Scientist: The target is the tetratrico peptide repeat group 5 domain-containing protein from Vibrio, possibly one domain of it, and the binder is an antibody Fv. Which sequences do we start from?

Colleague: These two, numbered sequentially along each chain.
Target: MFGLAASTYRSLGMYSEALIYFEQTLNEYPSSIEVQPFYAMCLYNLGRHKEATSLLLKLLVSTTNSDAINEYQRAISLYAQDLDKTW
Starting binder, heavy-chain and light-chain: VH: EVQLVESGGGVVQPGGSLRLSCVASGFTFSKYDFNWVRQAPGKGLEWVAFVLRGSGKKYYAESVRGRFTISRDDSKNTVFLQMDSLRPEDTAIYYCAKAQIYFIAGKQIIVFAHWGQGTLVTVSS VL: QSALTQPASVSGSPGQSITISCTGTTSDVGRLNYLSWYQQHPGKAPKAIIFDVTKRLSGISNRFSGSKFGNTASLTISGLQAEDEADYYCAAEAGLFTWLFGGGTKVTVL

Predicted complex (target, then binder):
Amino acid sequence: MFGLAASTYRSLGMYSEALIYFEQTLNEYPSSIEVQPFYAMCLYNLGRHKEATSLLLKLLVSTTNSDAINEYQRAISLYAQDLDKTW
Amino acid sequence: EVQLVESGGGVVQPGGSLRLSCVASGFTFSKYDFNWVRQAPGKGLEWVAFVLRGSGKKYYAESVRGRFTISRDDSKNTVFLQMDSLRPEDTAIYYCAKAQIYFIAGKQIIVFAHWGQGTLVTVSS
Amino acid sequence: QSALTQPASVSGSPGQSITISCTGTTSDVGRLNYLSWYQQHPGKAPKAIIFDVTKRLSGISNRFSGSKFGNTASLTISGLQAEDEADYYCAAEAGLFTWLFGGGTKVTVL
């Protein structure tokens, strides 16, 4: 279930407020993973690109049925843990 | 009150099998992920396996991959650990732990917030 | 040996502050970005006390605090009490939905 207030705040450019409501929604409804992409877009709007990318990569590997992506699950997961780390 | 009660431990010979159960109560089972963590006598904690809510996707420590299977039955509020090809080094108290998920400051954070009291598995010839 | 290295034991007198270290030794645990602390009294199940390096779980005394510098996380117990005598473990994510525990630190209250 979307956080309706969070979607409204984001569409009005009130990104910090939207972020708080997205976090509340995700913490109250942890099975509502469809909210996570919007949370990540809100992080992007705030310039927090590493956090946004990390969340989306974790969501990708935890939800995918692609054998091709699953073959790289460990590598993707390690990069998502710290995107600036050189290996 | 959150409760996790493990059962199914016992004594088994190397190469044998056991199935552990963890019955949960006091919370909405389907909202949470679950783990098995073990502790050999006199030793530290070792993470064993993790099962996601919803999809039931499963993750394992390398030491048990291919021998152990974690599963969940949301209709029975129960987590299982099927242990096959048991070895003496699998001897431990096995704890069931509920994972608490937090979304804070742009991070997904997972902590093992609630634990059962454990069930003893002894693998001995 | 362990990807997360802790001292085997730390001791202190009642009322003192003690610190338990947890040092990441492999790239799999990274810079300890996702680190938690667990307390275990003898014969009991572990109990989570700190998550995300610094955050206390609900009901945990503010005498417990966490910090990190470089690849080393620290758990500090101020105002040491007899009930704090226990084993303490750090744990870090070592990839998506996989964890490694430190070897544990026995805290003795003198």

Scientist: Where does the binder sit?

Colleague: On helices and the loops joining them. Heavy-chain F103 packs against the target's L26, Q36 and Y39, while heavy-chain R53 and K57 hydrogen-bond around P30, V61 and N70. Light-chain Y34, L96 and F97 cover K58, V61, S62, S77 and Q81. Every effect I report rests on how a structure prediction model scores the interface; poses and outcomes are computed, not measured. Each design is compared with the best so far, the reference, and replaces it only if predicted to be better.

Scientist: Take heavy-chain F103L + light-chain L96Q. F103 packs on the target's L26, Q36 and Y39, and L96 on its K58, V61 and S77. Does the model predict a better or a worse binder?

Colleague: A much worse one, by prediction. The model finds no reliable placement, so new contacts can't be read. Plausibly, leucine gives up the aromatic ring and glutamine puts a polar group where a greasy one packed; the two effects can't be separated.

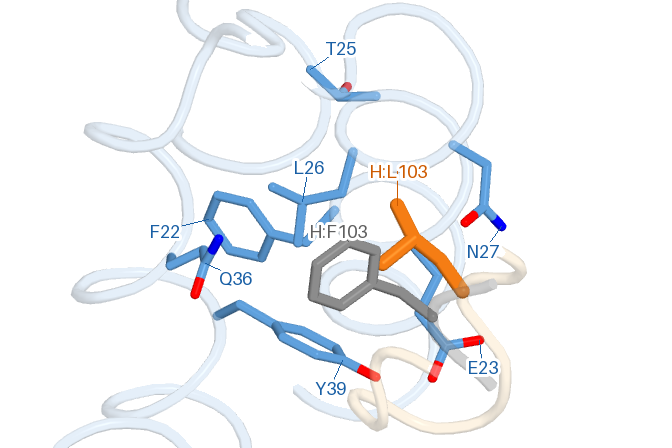
Close-up of heavy-chain F103L, with the old side chain gray, the new one orange and target residues including L26, Q36 and Y39 blue. These views use one predicted model apiece and draw its polar contacts as dashes; the description keeps to bonds found in a majority of the models.

Scientist: Heavy-chain Y59W + F103D + G106Y next. Y59 packs on the target's Q73, F103 fills the spot just described, and G106 makes backbone hydrogen bonds to E23 and Y39. Is the predicted binding tighter or looser?

Colleague: Far looser, the model predicts, again without a trustworthy pose. A likely factor is aspartate's charge replacing an aromatic ring beside L26 and Y39, though the bulk added at 106 may matter too.

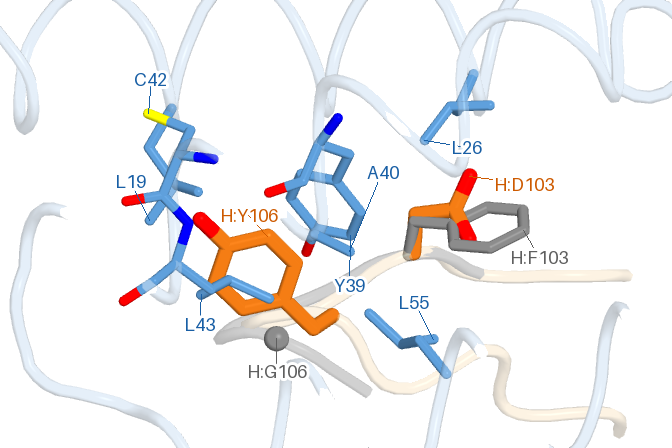
Close-up of heavy-chain G106Y and F103D, with target residues including L26, Y39 and L43.

Scientist: Now heavy-chain A105G + light-chain G95A. A105 makes backbone hydrogen bonds to the target's E23 and R48; G95 only grazes S77, L78 and Q81. Is that likely to be harmful?

Colleague: No, it is predicted to be strongly beneficial, and this design becomes the reference. G105 keeps both backbone bonds, and A95 now packs on S77 and L78. Heavy-chain Q108 also gains a backbone hydrogen bond to K58. The added methyl at 95 probably helps, but the pair was only modelled together.

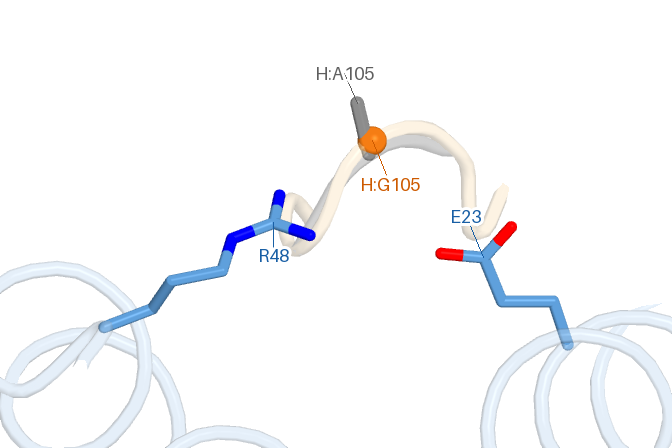
Close-up of heavy-chain A105G, with the target's E23 and R48.

Scientist: On that reference, heavy-chain Y59F + Y102L + F103I. Y59 has light contact with the target's V61 and Q73, Y102 brushes N27, and F103 packs as before. Is the predicted binding weaker than the reference's?

Colleague: Yes, the model predicts much weaker binding. F59 packs on V61 and Q73, and L102 still only brushes N27. I103 keeps L26, Y39 and its backbone bond to N27 but loses Q36. The smaller, non-aromatic side chain at 103 may fill the site less well.

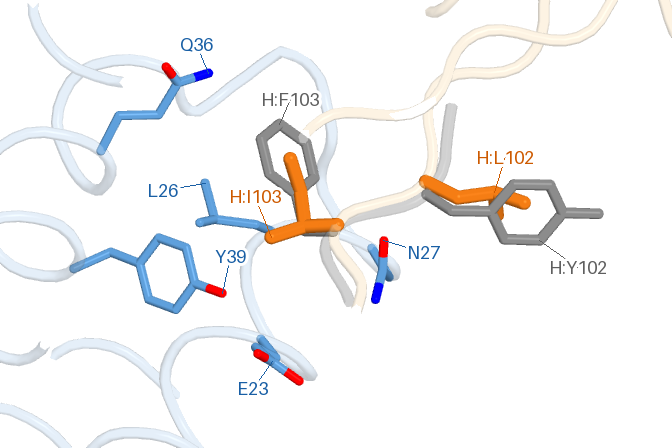
Close-up of heavy-chain F103I and Y102L, with target residues including L26, Q36 and Y39.

Scientist: Could you assess heavy-chain K31S + G106M? K31 lightly touches the target's P30 and S31, while G106 holds its backbone bonds to E23 and Y39. Better or worse?

Colleague: Much worse, according to the predictions, and the pose is too uncertain to give contacts. Methionine is far bulkier than glycine, which may disturb the backbone contacts at 106, but K31S can't be ruled out as a contributor.

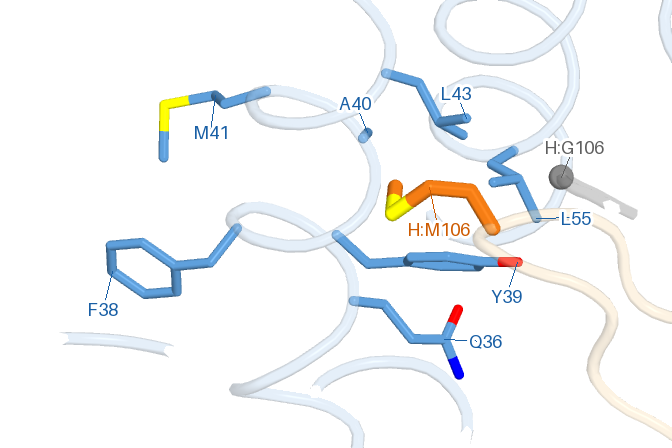
Close-up of heavy-chain G106M, with target residues including Q36, Y39 and L43.

Scientist: Heavy-chain G105S + light-chain Y34R: tighter or looser? G105 has its backbone bonds to the target's E23 and R48; Y34 hydrogen-bonds to K58 and packs on Q81.

Colleague: Far looser, in the model's estimate. S105 keeps both backbone bonds. R34 reaches Q81 with a hydrogen bond but lies near K58, and light-chain N33 loses its bond to Q81's backbone. Repulsion between two positive charges is the likeliest reason.

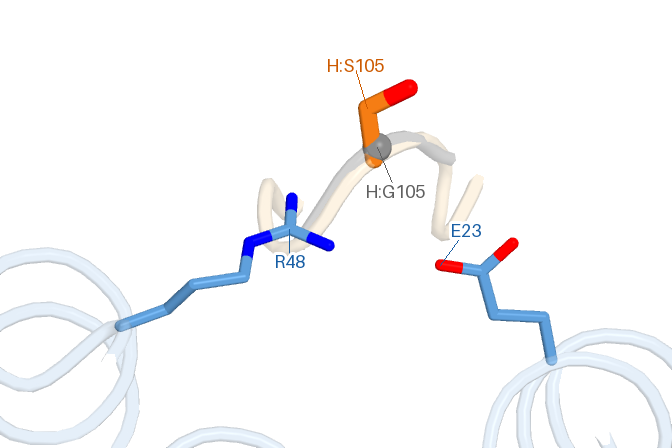
Close-up of heavy-chain G105S, with the target's E23 and R48.

Scientist: And heavy-chain G105T + light-chain Y34I, replacing the same two residues with the same contacts? Is that likely to be harmful?

Colleague: Yes, severely so, by prediction. T105 retains the bonds to E23 and R48, but I34 merely grazes Q81 and the hydrogen bond to K58 is gone. Isoleucine has no polar group to replace the one tyrosine offers.

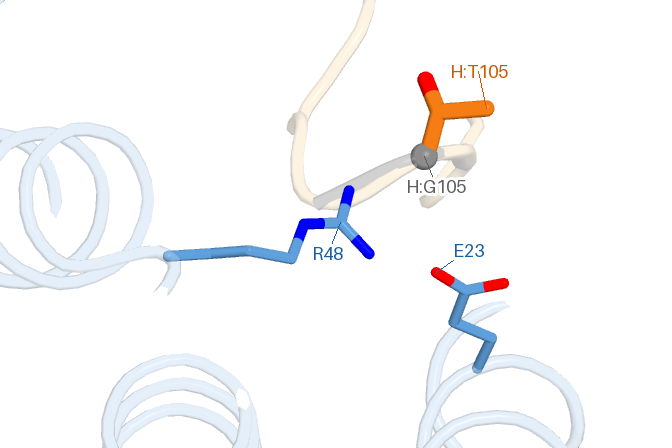
Close-up of heavy-chain G105T, with the target's E23 and R48.

Scientist: Consider light-chain S27W + Y34Q + F97Q. S27 makes a backbone hydrogen bond to the target's K85, Y34 contacts K58 and Q81, and F97 packs on S62. Is this design predicted to bind less well than the reference?

Colleague: Yes, its predicted binding is far weaker. W27 packs on L78, but Q34 only skims K58 and Q97 has no lasting contact. Losing two aromatic side chains together probably outweighs what tryptophan gains.

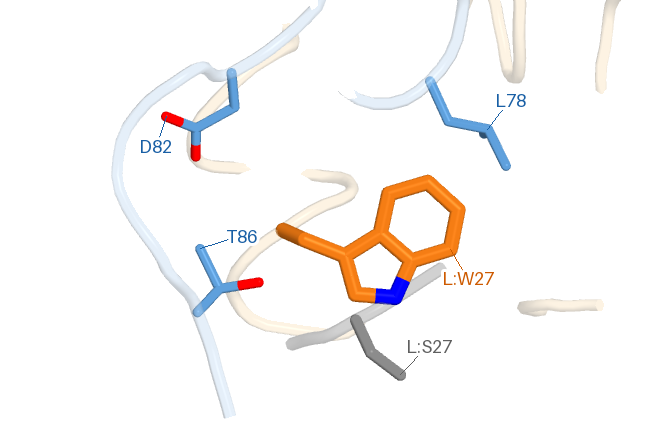
Close-up of light-chain S27W, with the target's L78, D82 and T86.

Scientist: What about heavy-chain R53M + K57S? R53's side chain bonds to the backbone of the target's P30; K57 bonds to the backbones of V61 and T64 and to N70, and packs on S62. Is a better or a worse binder expected?

Colleague: A worse one, the predictions say. M53 packs on P30 and S31, while S57 hardly meets S62. Methionine can't hydrogen-bond as arginine does, and serine is much shorter than lysine, so lost polar contacts are a reasonable explanation.

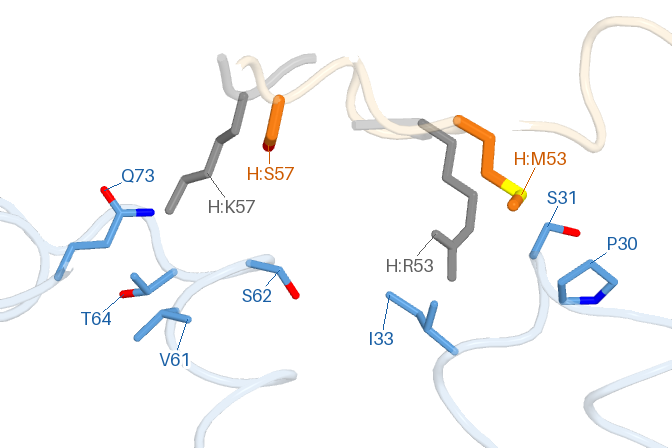
Close-up of heavy-chain K57S and R53M, with target residues including P30, S31, V61 and S62.

Scientist: Heavy-chain K31E + L52F, then. K31 has its light touch on the target's P30 and S31, and L52 packs on S62. Tighter or looser?

Colleague: Looser, by prediction, though the contacts don't obviously say why. E31 packs on Y29 and P30 and hydrogen-bonds to S31, and F52 still packs on S62. Elsewhere, heavy-chain G106 loses its bond to E23 and Q108 its bond to K58, which may offset those gains.

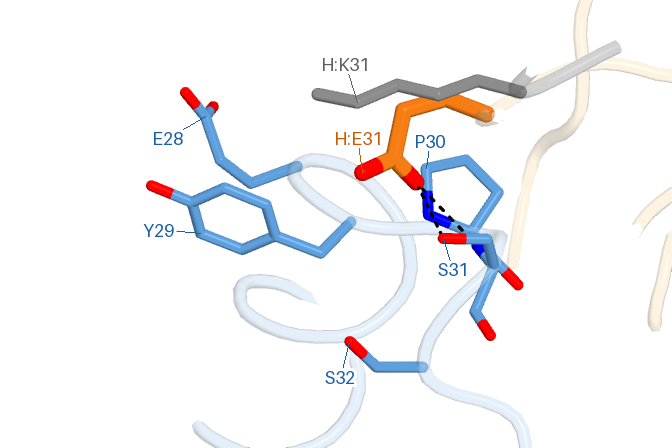
Close-up of heavy-chain K31E, with target residues including Y29, P30 and S31.

Scientist: Is heavy-chain R53D + light-chain F97N likely to be harmful? R53 bonds to P30's backbone on the target, and F97 packs on S62.

Colleague: Yes, very harmful in the model. D53 just brushes S31, and N97 just brushes S62. Both replacements are smaller, so lost reach and lost packing are the probable causes, in unknown proportion.

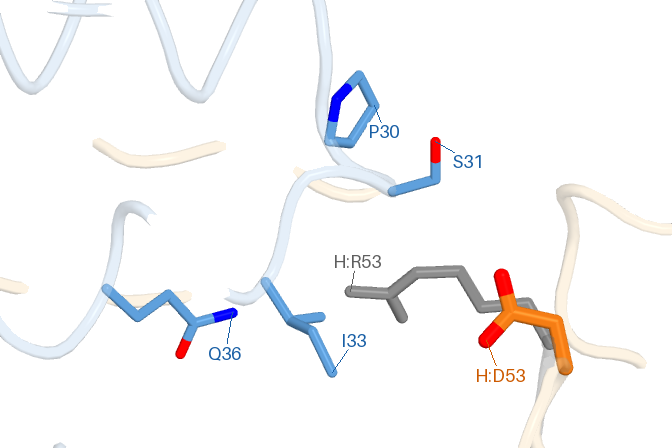
Close-up of heavy-chain R53D, with the target's P30, S31, I33 and Q36.

Scientist: Now heavy-chain K31D + I104T + light-chain A94P. K31 lightly touches the target's P30 and S31, I104 brushes E23 and Y39, and A94 brushes L78 and Q81. Does the model predict weaker binding than the reference's?

Colleague: No, it predicts better binding, and this design becomes the reference. D31 hydrogen-bonds to S31, while T104 and P94 touch their neighbors as lightly as before. Heavy-chain Y59 gains a hydrogen bond to Q73. The new polar contact at 31 may help, but E31 made one too in a design predicted to be worse, so it isn't a full explanation.

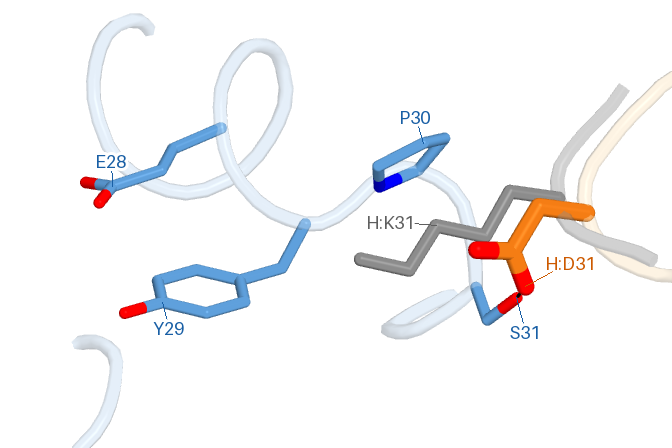
Close-up of heavy-chain K31D, with the target's E28, Y29, P30 and S31.

Scientist: On the new reference, does heavy-chain Q100R + light-chain R31I make the predicted result better or worse? Q100 has no steady target contact; R31 forms a salt bridge with the target's D82 and bonds to D84's backbone.

Colleague: Neither; it is predicted to stay comparable, so the reference stands. R100 and I31 both lack steady contacts. The salt bridge apparently contributes little here, unless Q100R compensates for its loss.

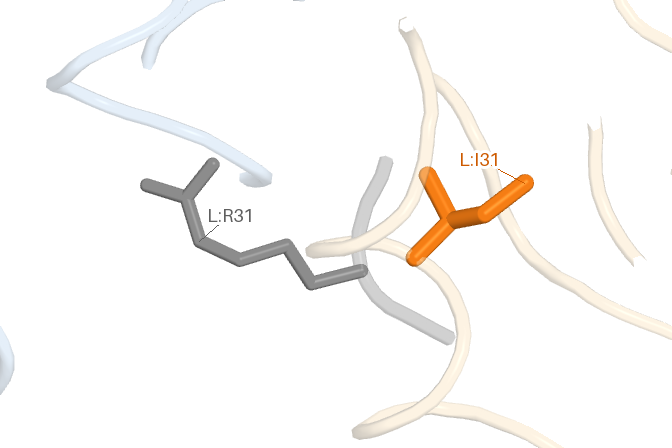
Close-up of light-chain R31I, with no target residue close enough to be drawn.

Scientist: Heavy-chain G106H + light-chain Y34L: tighter or looser? G106 has backbone bonds to the target's E23 and Y39, and Y34 contacts K58 and Q81.

Colleague: Much looser, as modelled, with no dependable pose to examine. Histidine adds bulk where glycine had none, and leucine can't make tyrosine's hydrogen bond. Either could be responsible.

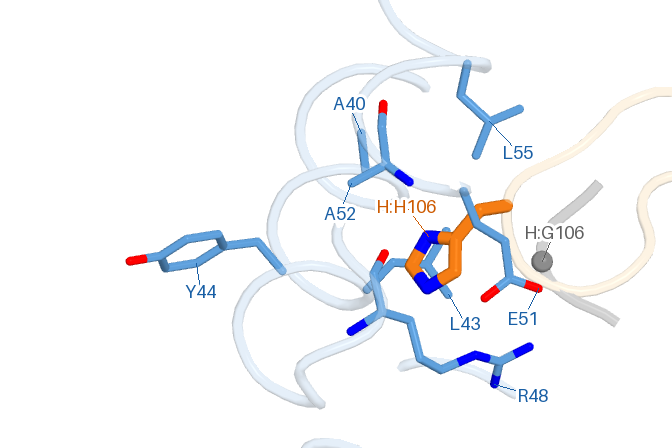
Close-up of heavy-chain G106H, with target residues including L43, R48 and E51.

Scientist: Is heavy-chain A113D + light-chain G30S + W99F likely to be harmful? None of the three old residues has a steady contact with the target.

Colleague: No, it is likely neutral, by prediction. The new residues don't touch the target steadily either, which fits the result. Light-chain S27 gains a hydrogen bond to K85, with no clear benefit.

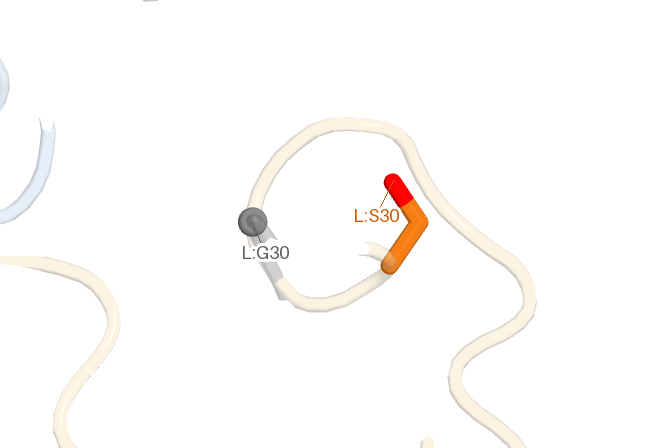
Close-up of light-chain G30S, with no target residue close enough to be drawn.

Scientist: Is heavy-chain G105R + light-chain R31L + A95P predicted to bind less well than the reference? G105 has its backbone bonds to the target's E23 and R48, R31 its contacts with D82 and D84, and A95 its packing on S77 and L78.

Colleague: No, the predicted binding is comparable. R105 keeps both backbone bonds and P95 keeps its packing, while L31 loses its contacts. Preserving the first two sets may be why little changes.

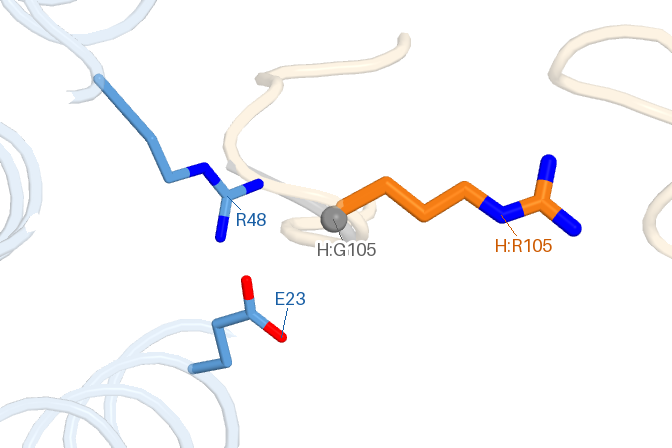
Close-up of heavy-chain G105R, with the target's E23 and R48.

Scientist: Heavy-chain S55T + light-chain R31I: better or worse? S55 barely meets the target's S62, and R31 has the D82 and D84 contacts.

Colleague: Neither, the model suggests; predicted binding stays about level. T55 lightly touches S62 and T63, and I31 again has no steady contact. That is consistent with the R31 salt bridge adding little.

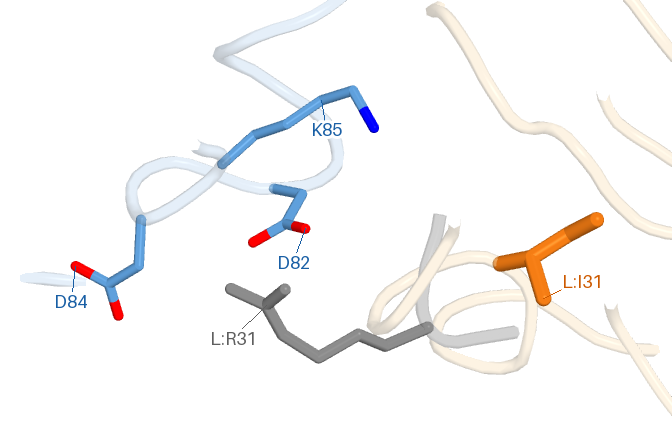
Close-up of light-chain R31I, with the target's D82, D84 and K85.

Scientist: And heavy-chain L52Y + light-chain D28N + Y34K? L52 packs on the target's S62, D28 grazes K85, and Y34 contacts K58 and Q81. Tighter or looser?

Colleague: Far looser, by prediction. Y52 still packs on S62, and N28 has no steady contact. K34 sits near K58, so like charges probably repel, as suspected with arginine there.

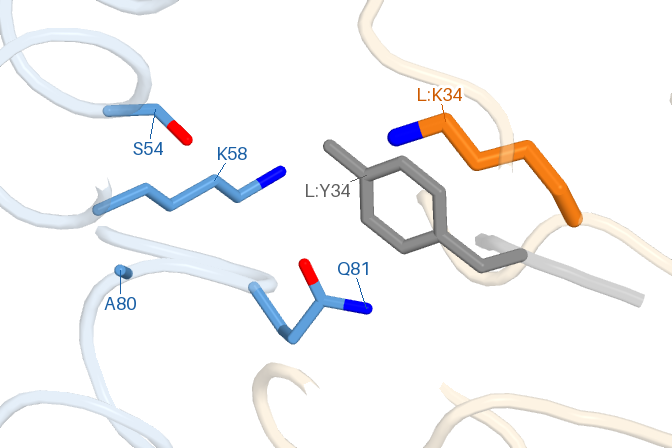
Close-up of light-chain Y34K, with the target's S54, K58, A80 and Q81.

Scientist: Which design is the overall best?

Colleague: The one that added heavy-chain K31D + I104T + light-chain A94P to heavy-chain A105G + light-chain G95A. It is predicted to be far better than the start.
Best binder, heavy-chain and light-chain: VH: EVQLVESGGGVVQPGGSLRLSCVASGFTFSDYDFNWVRQAPGKGLEWVAFVLRGSGKKYYAESVRGRFTISRDDSKNTVFLQMDSLRPEDTAIYYCAKAQIYFTGGKQIIVFAHWGQGTLVTVSS VL: QSALTQPASVSGSPGQSITISCTGTTSDVGRLNYLSWYQQHPGKAPKAIIFDVTKRLSGISNRFSGSKFGNTASLTISGLQAEDEADYYCAAEPALFTWLFGGGTKVTVL

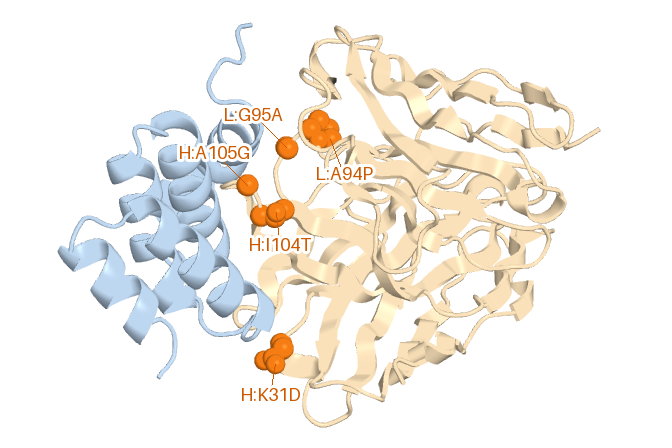
The whole final complex, with the target pale blue, the binder pale orange and the side chains that differ from the start shown as orange spheres.

Scientist: So what does this target want from a binder?

Colleague: The predictions favor an aromatic phenylalanine at heavy-chain 103, against L26, Q36 and Y39; leucine, isoleucine and aspartate all came in designs predicted to be much worse. They favor glycine at heavy-chain 106, where every replacement tried was bulkier and fared badly in the model. At light-chain 34 they favor tyrosine, which both bonds to K58 and packs on Q81. Avoid positive charge there, and expect little from glutamine or plain greasy side chains.

Keep light-chain F97 for packing on S62, and heavy-chain R53 and K57 for their long, hydrogen-bonding side chains. Aspartate at heavy-chain 31 and a small packing residue at light-chain 95 belong to the best design. Light-chain R31 looks replaceable, and heavy-chain 105 may tolerate variety, since its contacts come from the backbone. Nearly all of this keeps some doubt, because every design changed several residues at once, and whether any of them really binds is unknown.